The nanobody covered a surface of an aspartyl protease family protein from Burkholderiales where largely hydrophobic strands lay beside a loop bearing acidic side chains and exposed backbone groups. Structures and effects alike came from a structure prediction model, and real binding may differ.

Target sequence: MSPFVGNPPRPYADVTLNPSRLGVPTHKCLVDTGADYLLLPGSAAAASGLSLARSVTLVVSTVGGGVSMQLLTAVAVKIEGYRINVDVLFDPTNKCPPLAGRGVLLPAFAIGMQSSDWHWT

Starting nanobody: EVQLVESGGGLVQPGGSLRLSCTASGMLSNIQLMGWYRQAPGNQRELAATINNQGTIDYADSVKGRFTISRDKNTVYLQMNSLKPEDTAVYYCHLILLRGPYRLNSYWGQGTQVTVSS

Folding the sequences together gives this model.
Amino acid sequence: MSPFVGNPPRPYADVTLNPSRLGVPTHKCLVDTGADYLLLPGSAAAASGLSLARSVTLVVSTVGGGVSMQLLTAVAVKIEGYRINVDVLFDPTNKCPPLAGRGVLLPAFAIGMQSSDWHWT
Amino acid sequence: EVQLVESGGGLVQPGGSLRLSCTASGMLSNIQLMGWYRQAPGNQRELAATINNQGTIDYADSVKGRFTISRDKNTVYLQMNSLKPEDTAVYYCHLILLRGPYRLNSYWGQGTQVTVSS
């Protein structure tokens, strides 16, 4: 069975940034199949030993202003035990809920299918 | 519902120039970022240039001073000057839309081949 399809459905996935580094935190991320990005608070980058110096800046427009976010590409992550490289958005205001979008979910599903424990329907 | 159509690729000699364009169509509310990534055979996709909704531009170090990104409404352009064999790649148009609170979606074009060869 898929680790992301249950009875009842699982709303969260455990995600660890930079999993080869000792002492890095694991984040409980809300699964959101309507989103494409893994989204984490900016503090998660520092806590995992990741530099945002080479990140790309997005300004997410909201009513009353914008919030700068930082996109870091090809970040090593572990999701539900599977190791993959994915793009990550960081919210430096730390106000975002941690979200696991399709960019982290679909590669994890693909790895799970290769293990022969997985059913697609 | 979202389509990205790239054009302007081709074969050029070292030192030459090309201008890529990409037009987005479909359900395009709330564009956050447009840009270009590239992928050479055997390599991972890498950023070349982006322009966000505030006009902030980011370039990869390998293209700074030679490439210029610009945007006019739903069309993004990449002027590529002083082209080198190392710039040979498929160039993909990239679009990020905001679809809801914290719900960012990414869209990619089919790619246009750029080949720099004598």

Residues were numbered sequentially along each chain, without an antibody numbering scheme. At the start, the binder's CDR2 lay along the target's Val56 to Val59, while its CDR3 reached from Val60 to the loop holding Asp32 and Asp36. Each mutant was made from the incumbent, the best design so far, and compared with it. Swaps were carried forward only when a mutant became the incumbent.

## Mutant 1: R103Y

R103Y, in CDR3, scored below the starting design. Arg103 had formed a salt bridge with the target's Asp32 and rested against Gly34 and Ala35. Tyrosine kept that packing but offered Asp32 only a neutral hydrogen bond, and the binder's neighboring Leu104 and Asn105 lost bonds to the loop's backbone. The positive charge probably helped seat this stretch.

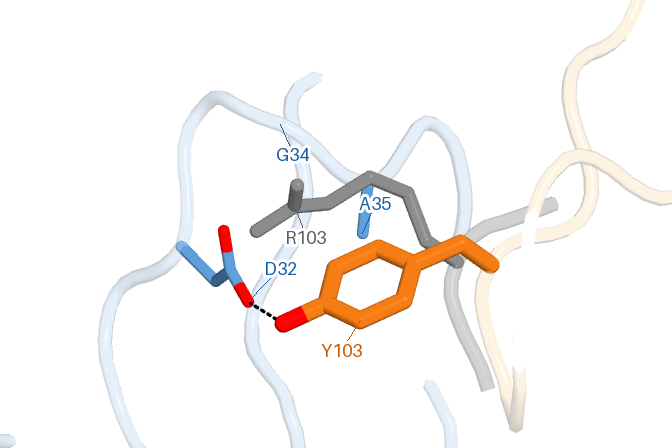
R103Y beside the target's Asp32, Gly34 and Ala35, with the old side chain in gray, the new one in orange and target residues in blue. Throughout, dashed lines are the polar contacts of just the one model drawn; the discussion ignores those that don't recur across predictions.

## Mutant 2: N53V

The CDR2 swap N53V left the score about level. Asn53 had hydrogen-bonded to the backbone of the target's Val59 and packed against that residue. Valine kept only the packing, which suggested that the bond was dispensable.

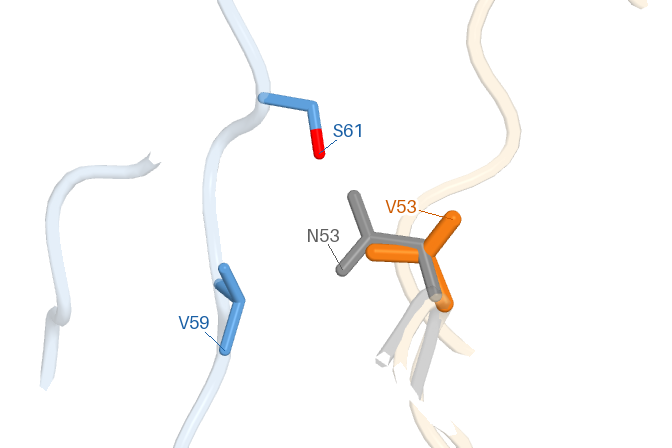
N53V with the target's Val59 and Ser61.

## Mutant 3: D58T

D58T, also in CDR2, was predicted to strengthen binding and became the incumbent. Aspartate and threonine both lay against the target's Val56, so the contacts did not explain the gain. A neutral side chain with a methyl group may have suited that hydrophobic neighbor better than a carboxylate.

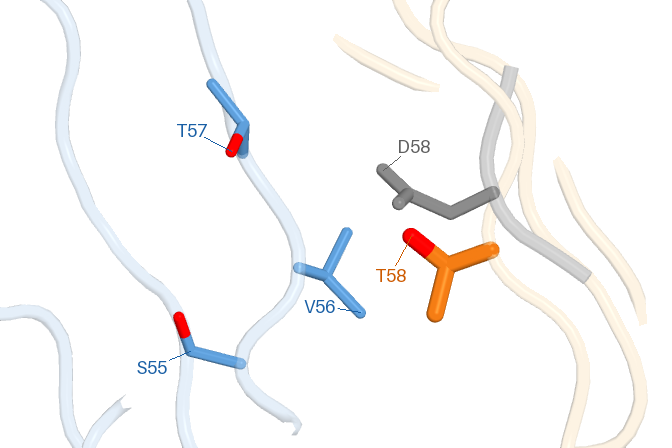
D58T near the target's Ser55, Val56 and Thr57.

## Mutant 4: N105F

N105F, in CDR3, scored far below the incumbent. Asn105 had hydrogen-bonded to the target's Asp36 and to the backbone of Gly34. Phenylalanine touched Asp36 and Arg102 of the target but had no polar group to make those bonds. The binder's His94 also lost its bond to the target's Tyr37. Added packing apparently could not replace the polar anchoring.

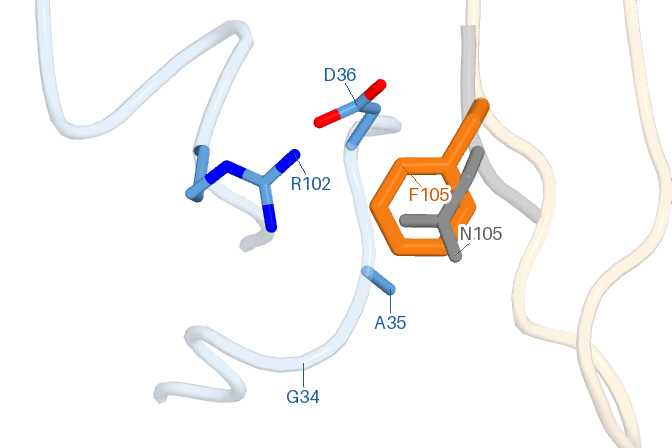
N105F among the target's Gly34, Ala35, Asp36 and Arg102.

## Mutant 5: S106K

By the score, the CDR3 swap S106K was inferior. Like serine, lysine bonded through its backbone to the target's Asp36 and packed against Asp36 and Tyr37, but it formed no salt bridge. Farther away, the binder's Leu33 and Thr50 left the target's Val56, and its Asp61 lost a salt bridge to Arg54. The longer side chain may have shifted the pose.

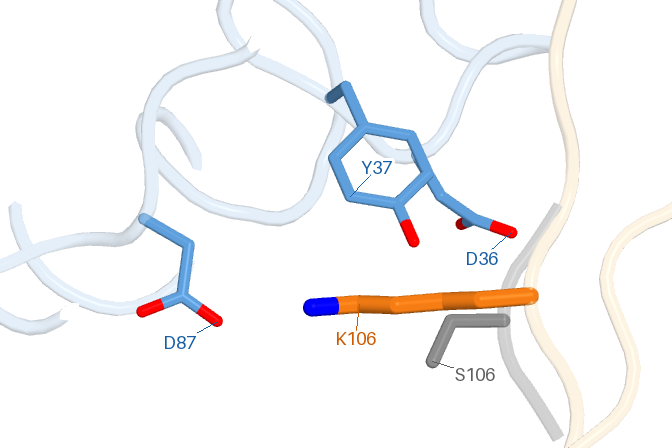
S106K with the target's Asp36, Tyr37 and Asp87.

## Mutant 6: T50I

T50I, in CDR2, was predicted to weaken binding. Isoleucine met the target's Val56 as threonine had, but the binder's Leu33 and Thr58 lost touch with that valine, and the salt bridge to the target's Arg54 disappeared. The extra bulk seemed to displace its neighbors.

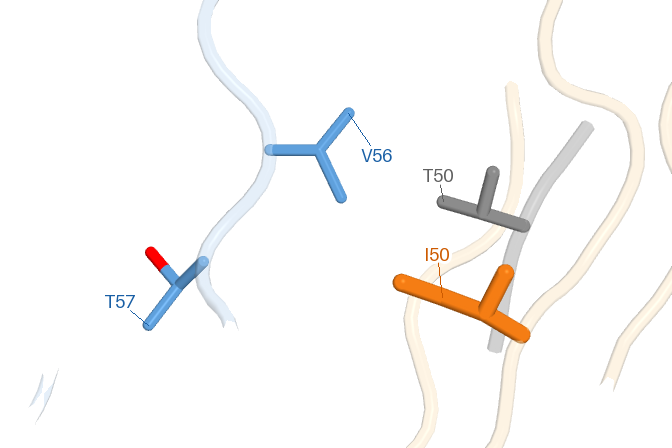
T50I next to the target's Val56 and Thr57.

## Mutant 7: N105S

With N105S, the score fell far below the incumbent's. Serine only grazed the target's Asp36 and made none of asparagine's hydrogen bonds to Gly34 or Asp36. Together with the phenylalanine result, this suggested that the position needed a donor long enough to reach the loop.

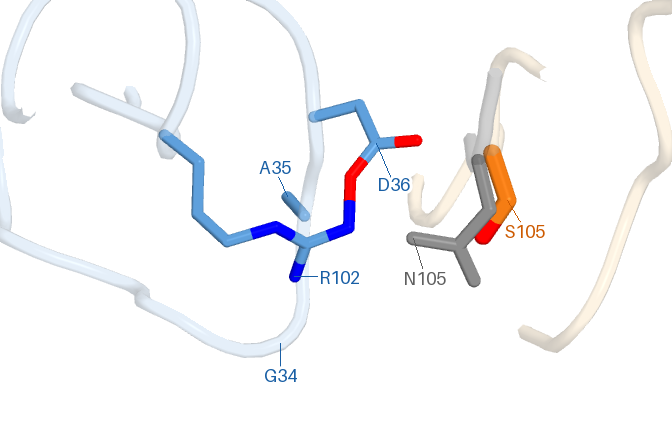
N105S with the target's Gly34, Ala35, Asp36 and Arg102.

## Mutant 8: L104F

The CDR3 mutant L104F proved superior by the score and took over as incumbent. Leu104 had sat against the target's Tyr37, Val60 and Leu89, with a backbone hydrogen bond to Asp36. Phenylalanine preserved these contacts and also reached Leu58 and Met69, although the binder's Tyr102 gave up Met69. The ring probably filled this hydrophobic pocket more completely.

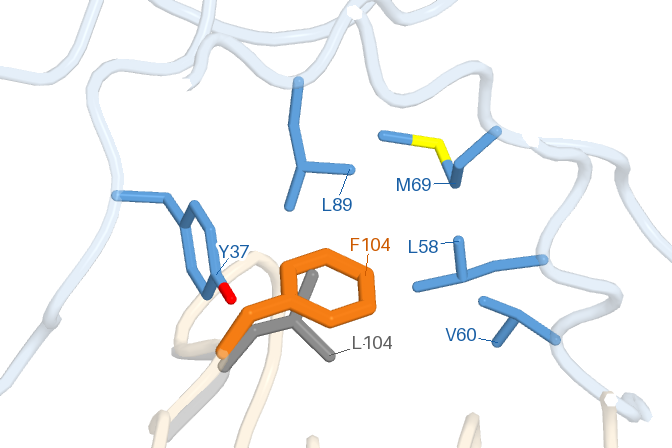
L104F amid the target's Tyr37, Leu58, Val60, Met69 and Leu89.

## Mutant 9: F104D

F104D was predicted to weaken binding severely. The model could not place this mutant on the target with confidence, so its contacts could not be read. Aspartate would have removed the ring's packing and put a charge among nonpolar side chains, a likely reason for the failure.

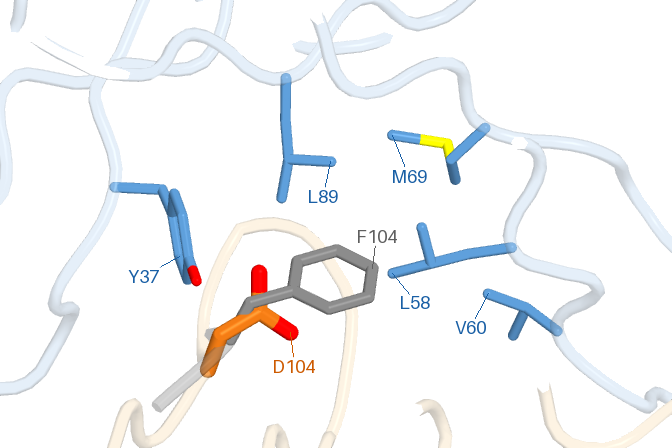
F104D laid onto the earlier design's pose, with the target's Tyr37, Leu58, Val60, Met69 and Leu89.

## Mutant 10: T50N

T50N was markedly inferior by the score. In this comparison both threonine and asparagine merely brushed the target's Val56. The binder's Asp61 lost its salt bridge to the target's Arg54, while its Tyr102 regained Met69. These modest changes did not account for so large a drop.

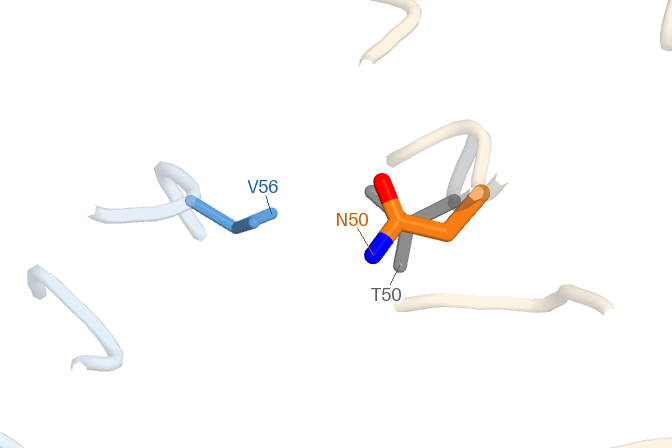
T50N beside the target's Val56.

## Mutant 11: H94W

H94W, at the base of CDR3, scored above the incumbent and replaced it. Histidine had hydrogen-bonded to the target's Tyr37; tryptophan did so too and extended to Leu71. The binder's framework residue Leu47 picked up the target's Thr73, while its Ser106 lost a bond to Tyr37. The indole likely helped by adding hydrophobic surface while retaining a donor.

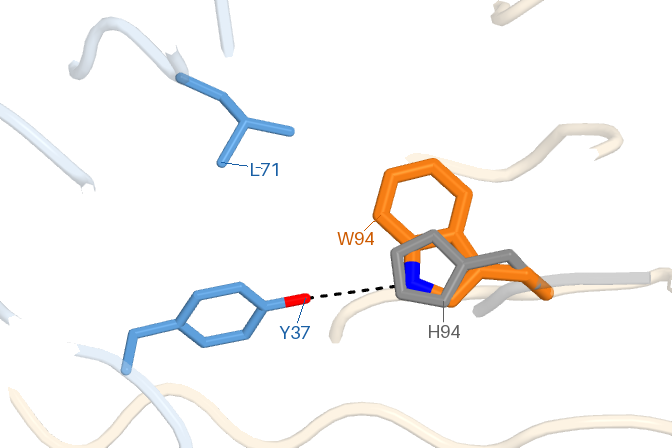
H94W with the target's Tyr37 and Leu71.

## Mutant 12: L98M

L98M, in CDR3, made no appreciable difference to predicted binding. Leucine and methionine each packed against the target's Val60, and either hydrophobic chain appeared long enough for that role.

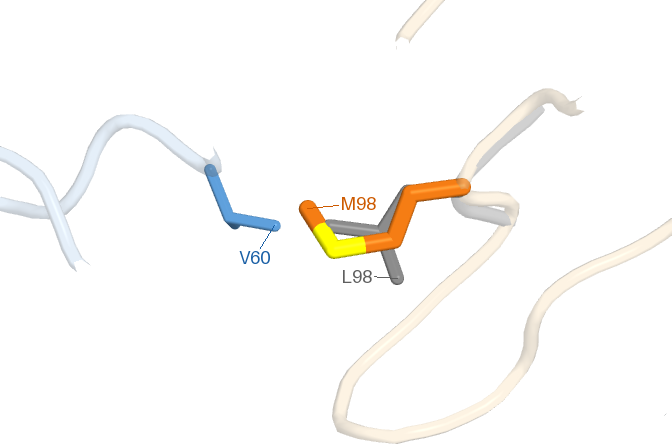
L98M next to the target's Val60.

## Mutant 13: W94A+L98V+S106G

The CDR3 combination W94A+L98V+S106G scored below the incumbent. Ala94 lost tryptophan's hold on the target's Tyr37 and Leu71, and Val98 fell short of Val60. Gly106 kept the backbone bond to Asp36 but no longer packed on Tyr37. New framework contacts with the target's Thr73 and Asn85 evidently did not compensate. All the swaps trimmed side chains, and none could be blamed individually.

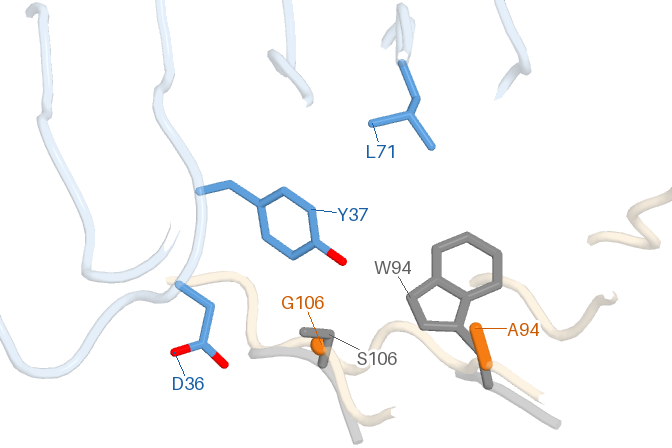
S106G and W94A with the target's Asp36, Tyr37 and Leu71.

## Mutant 14: Q54G

The score hardly moved with Q54G, in CDR2. Gln54 had leaned on the target's Val59, whereas glycine made no lasting contact. That packing apparently contributed little.

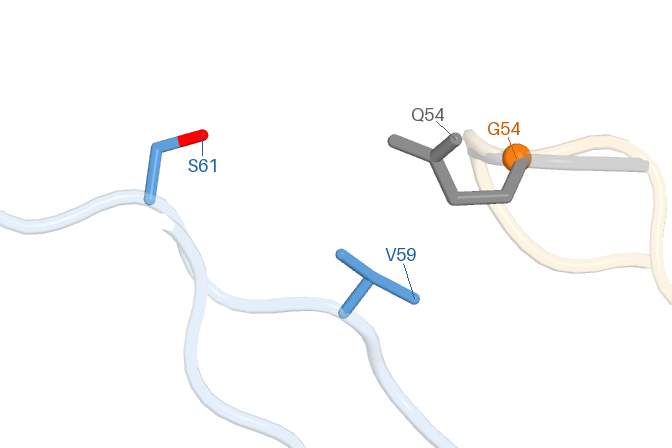
Q54G near the target's Val59 and Ser61.

## Mutant 15: N53S+I96M+N105W

N53S+I96M+N105W scored about the same as the incumbent. Ser53 lost the backbone bond to the target's Val59. In CDR3, Met96 kept isoleucine's contact with the target's Tyr37 and traded Leu58 for Leu71 and Leu89. Trp105 gave up the hydrogen bond to Asp36 but retained the one to Gly34's backbone, and packed against the loop and the target's Arg102.

Keeping the Gly34 bond may have been why tryptophan was tolerated where phenylalanine and serine were not, though the accompanying swaps could have masked a cost.

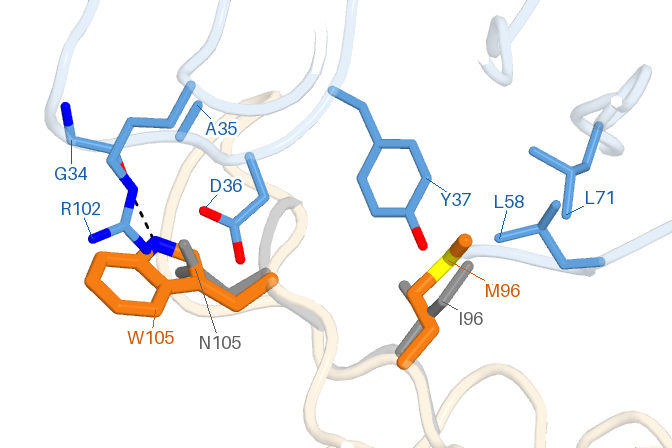
N105W and I96M with the target's Gly34, Ala35, Asp36, Tyr37, Leu58, Leu71 and Arg102.

## Mutant 16: T50W

A large weakening of binding was predicted for T50W. Tryptophan still touched the target's Val56, but the binder's Thr58 lost that valine, its Gln32 lost Leu58, and its Trp94 lost the bond to Tyr37. Crowding was a plausible cause. Isoleucine, asparagine and tryptophan were all larger than threonine and all fared worse, hinting at a position with little spare room.

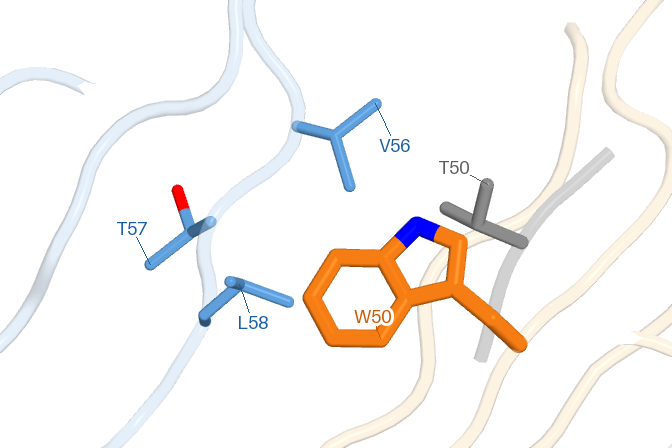
T50W with the target's Val56, Thr57 and Leu58.

## Mutant 17: L97I

L97I, in CDR3, was neither superior nor inferior by the score. Neither side chain made steady contact with the target, consistent with a conservative swap outside the interface.

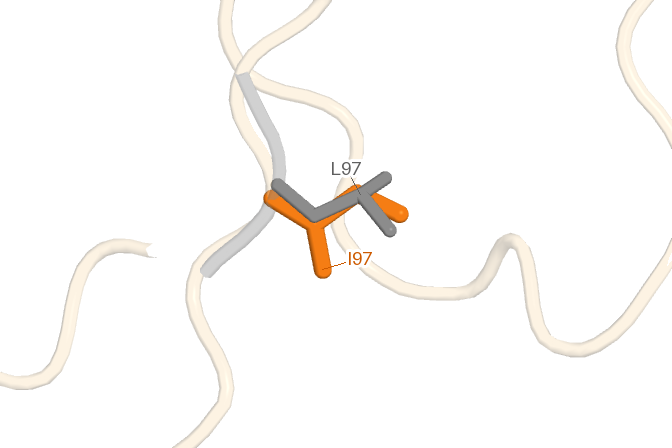
L97I, with no target residue close enough to be drawn.

## Mutant 18: N30L+N53L+L98M

N30L+N53L+L98M was predicted to strengthen binding and became the incumbent. Position 30, in CDR1, had no steady target contact before or after. Leu53 exchanged asparagine's backbone bond to the target's Val59 for packing against it, and the binder's Gln32 also reached Val59. Met98 stayed on Val60.

Since L98M alone had been neutral, closer hydrophobic cover of Val59 was a plausible explanation. However, valine at position 53 had brought no gain earlier, and no mutant isolated either new leucine.

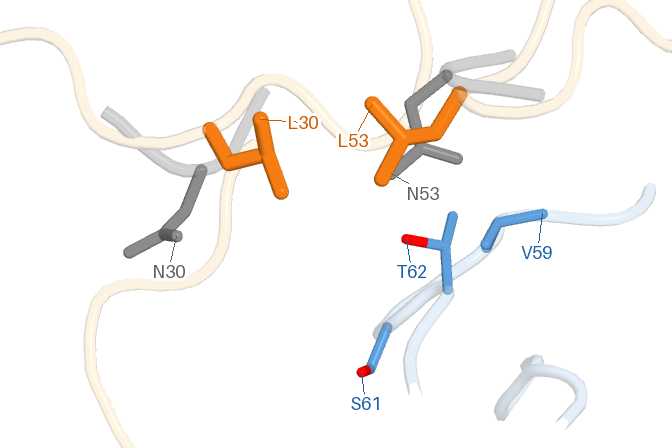
N53L and N30L with the target's Val59, Ser61 and Thr62.

## Mutant 19: Q32V

Q32V, in CDR1, left predicted binding essentially unchanged. Valine covered the target's Leu58, Val59 and Val60 as glutamine had, so the amide seemed unnecessary. Elsewhere, the binder's Tyr102 gained the target's Leu99 and its Trp94 lost the bond to Tyr37, with no evident net effect.

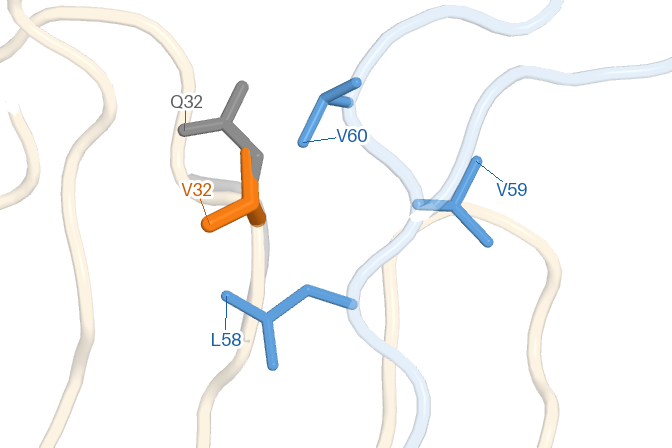
Q32V against the target's Leu58, Val59 and Val60.

## The best design

Mutant 18 was the best overall, carrying N30L+N53L+D58T+H94W+L98M+L104F. It scored far above the starting nanobody, and its interface was predicted with confidence.

Final sequence: EVQLVESGGGLVQPGGSLRLSCTASGMLSLIQLMGWYRQAPGNQRELAATINLQGTITYADSVKGRFTISRDKNTVYLQMNSLKPEDTAVYYCWLILMRGPYRFNSYWGQGTQVTVSS

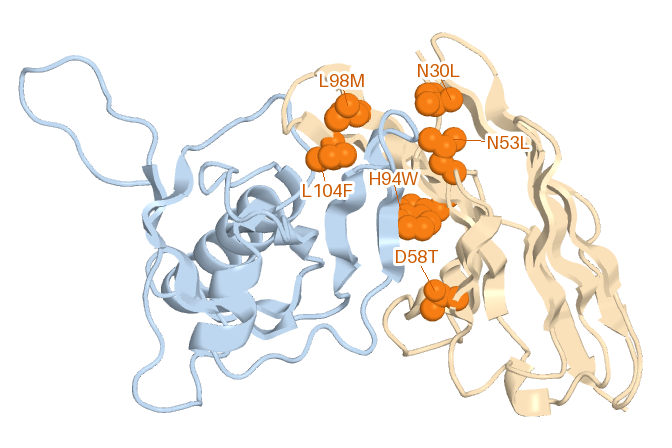
The whole final complex, with the target in pale blue, the binder in pale orange and side chains that differ from the start as orange spheres.

## What the predictions favored

On the target's hydrophobic strands, the predictions favored aromatic side chains from CDR3. Phe104 filled the pocket lined by Leu58, Val60, Met69 and Leu89, while Trp94 spanned Tyr37 and Leu71. The binder's Ile96 and Tyr102 added packing, and leucine or methionine served at position 98.

At the target's acidic loop, they favored polar partners: a positive Arg103 for Asp32, and a donor at position 105 able to reach Gly34's backbone, with asparagine best supported. Serine at 106 was preferred to lysine.

Beside the target's Val56, threonine was the best residue tried at binder positions 50 and 58. Around Val59, binder positions 32, 53 and 54 were more forgiving, and leucine at 53 belonged to the best combination.

The predictions argued against an acid at 104, a neutral tyrosine at 103, a short or nonpolar side chain at 105, anything larger than threonine at 50, and trimming several CDR3 contact residues together.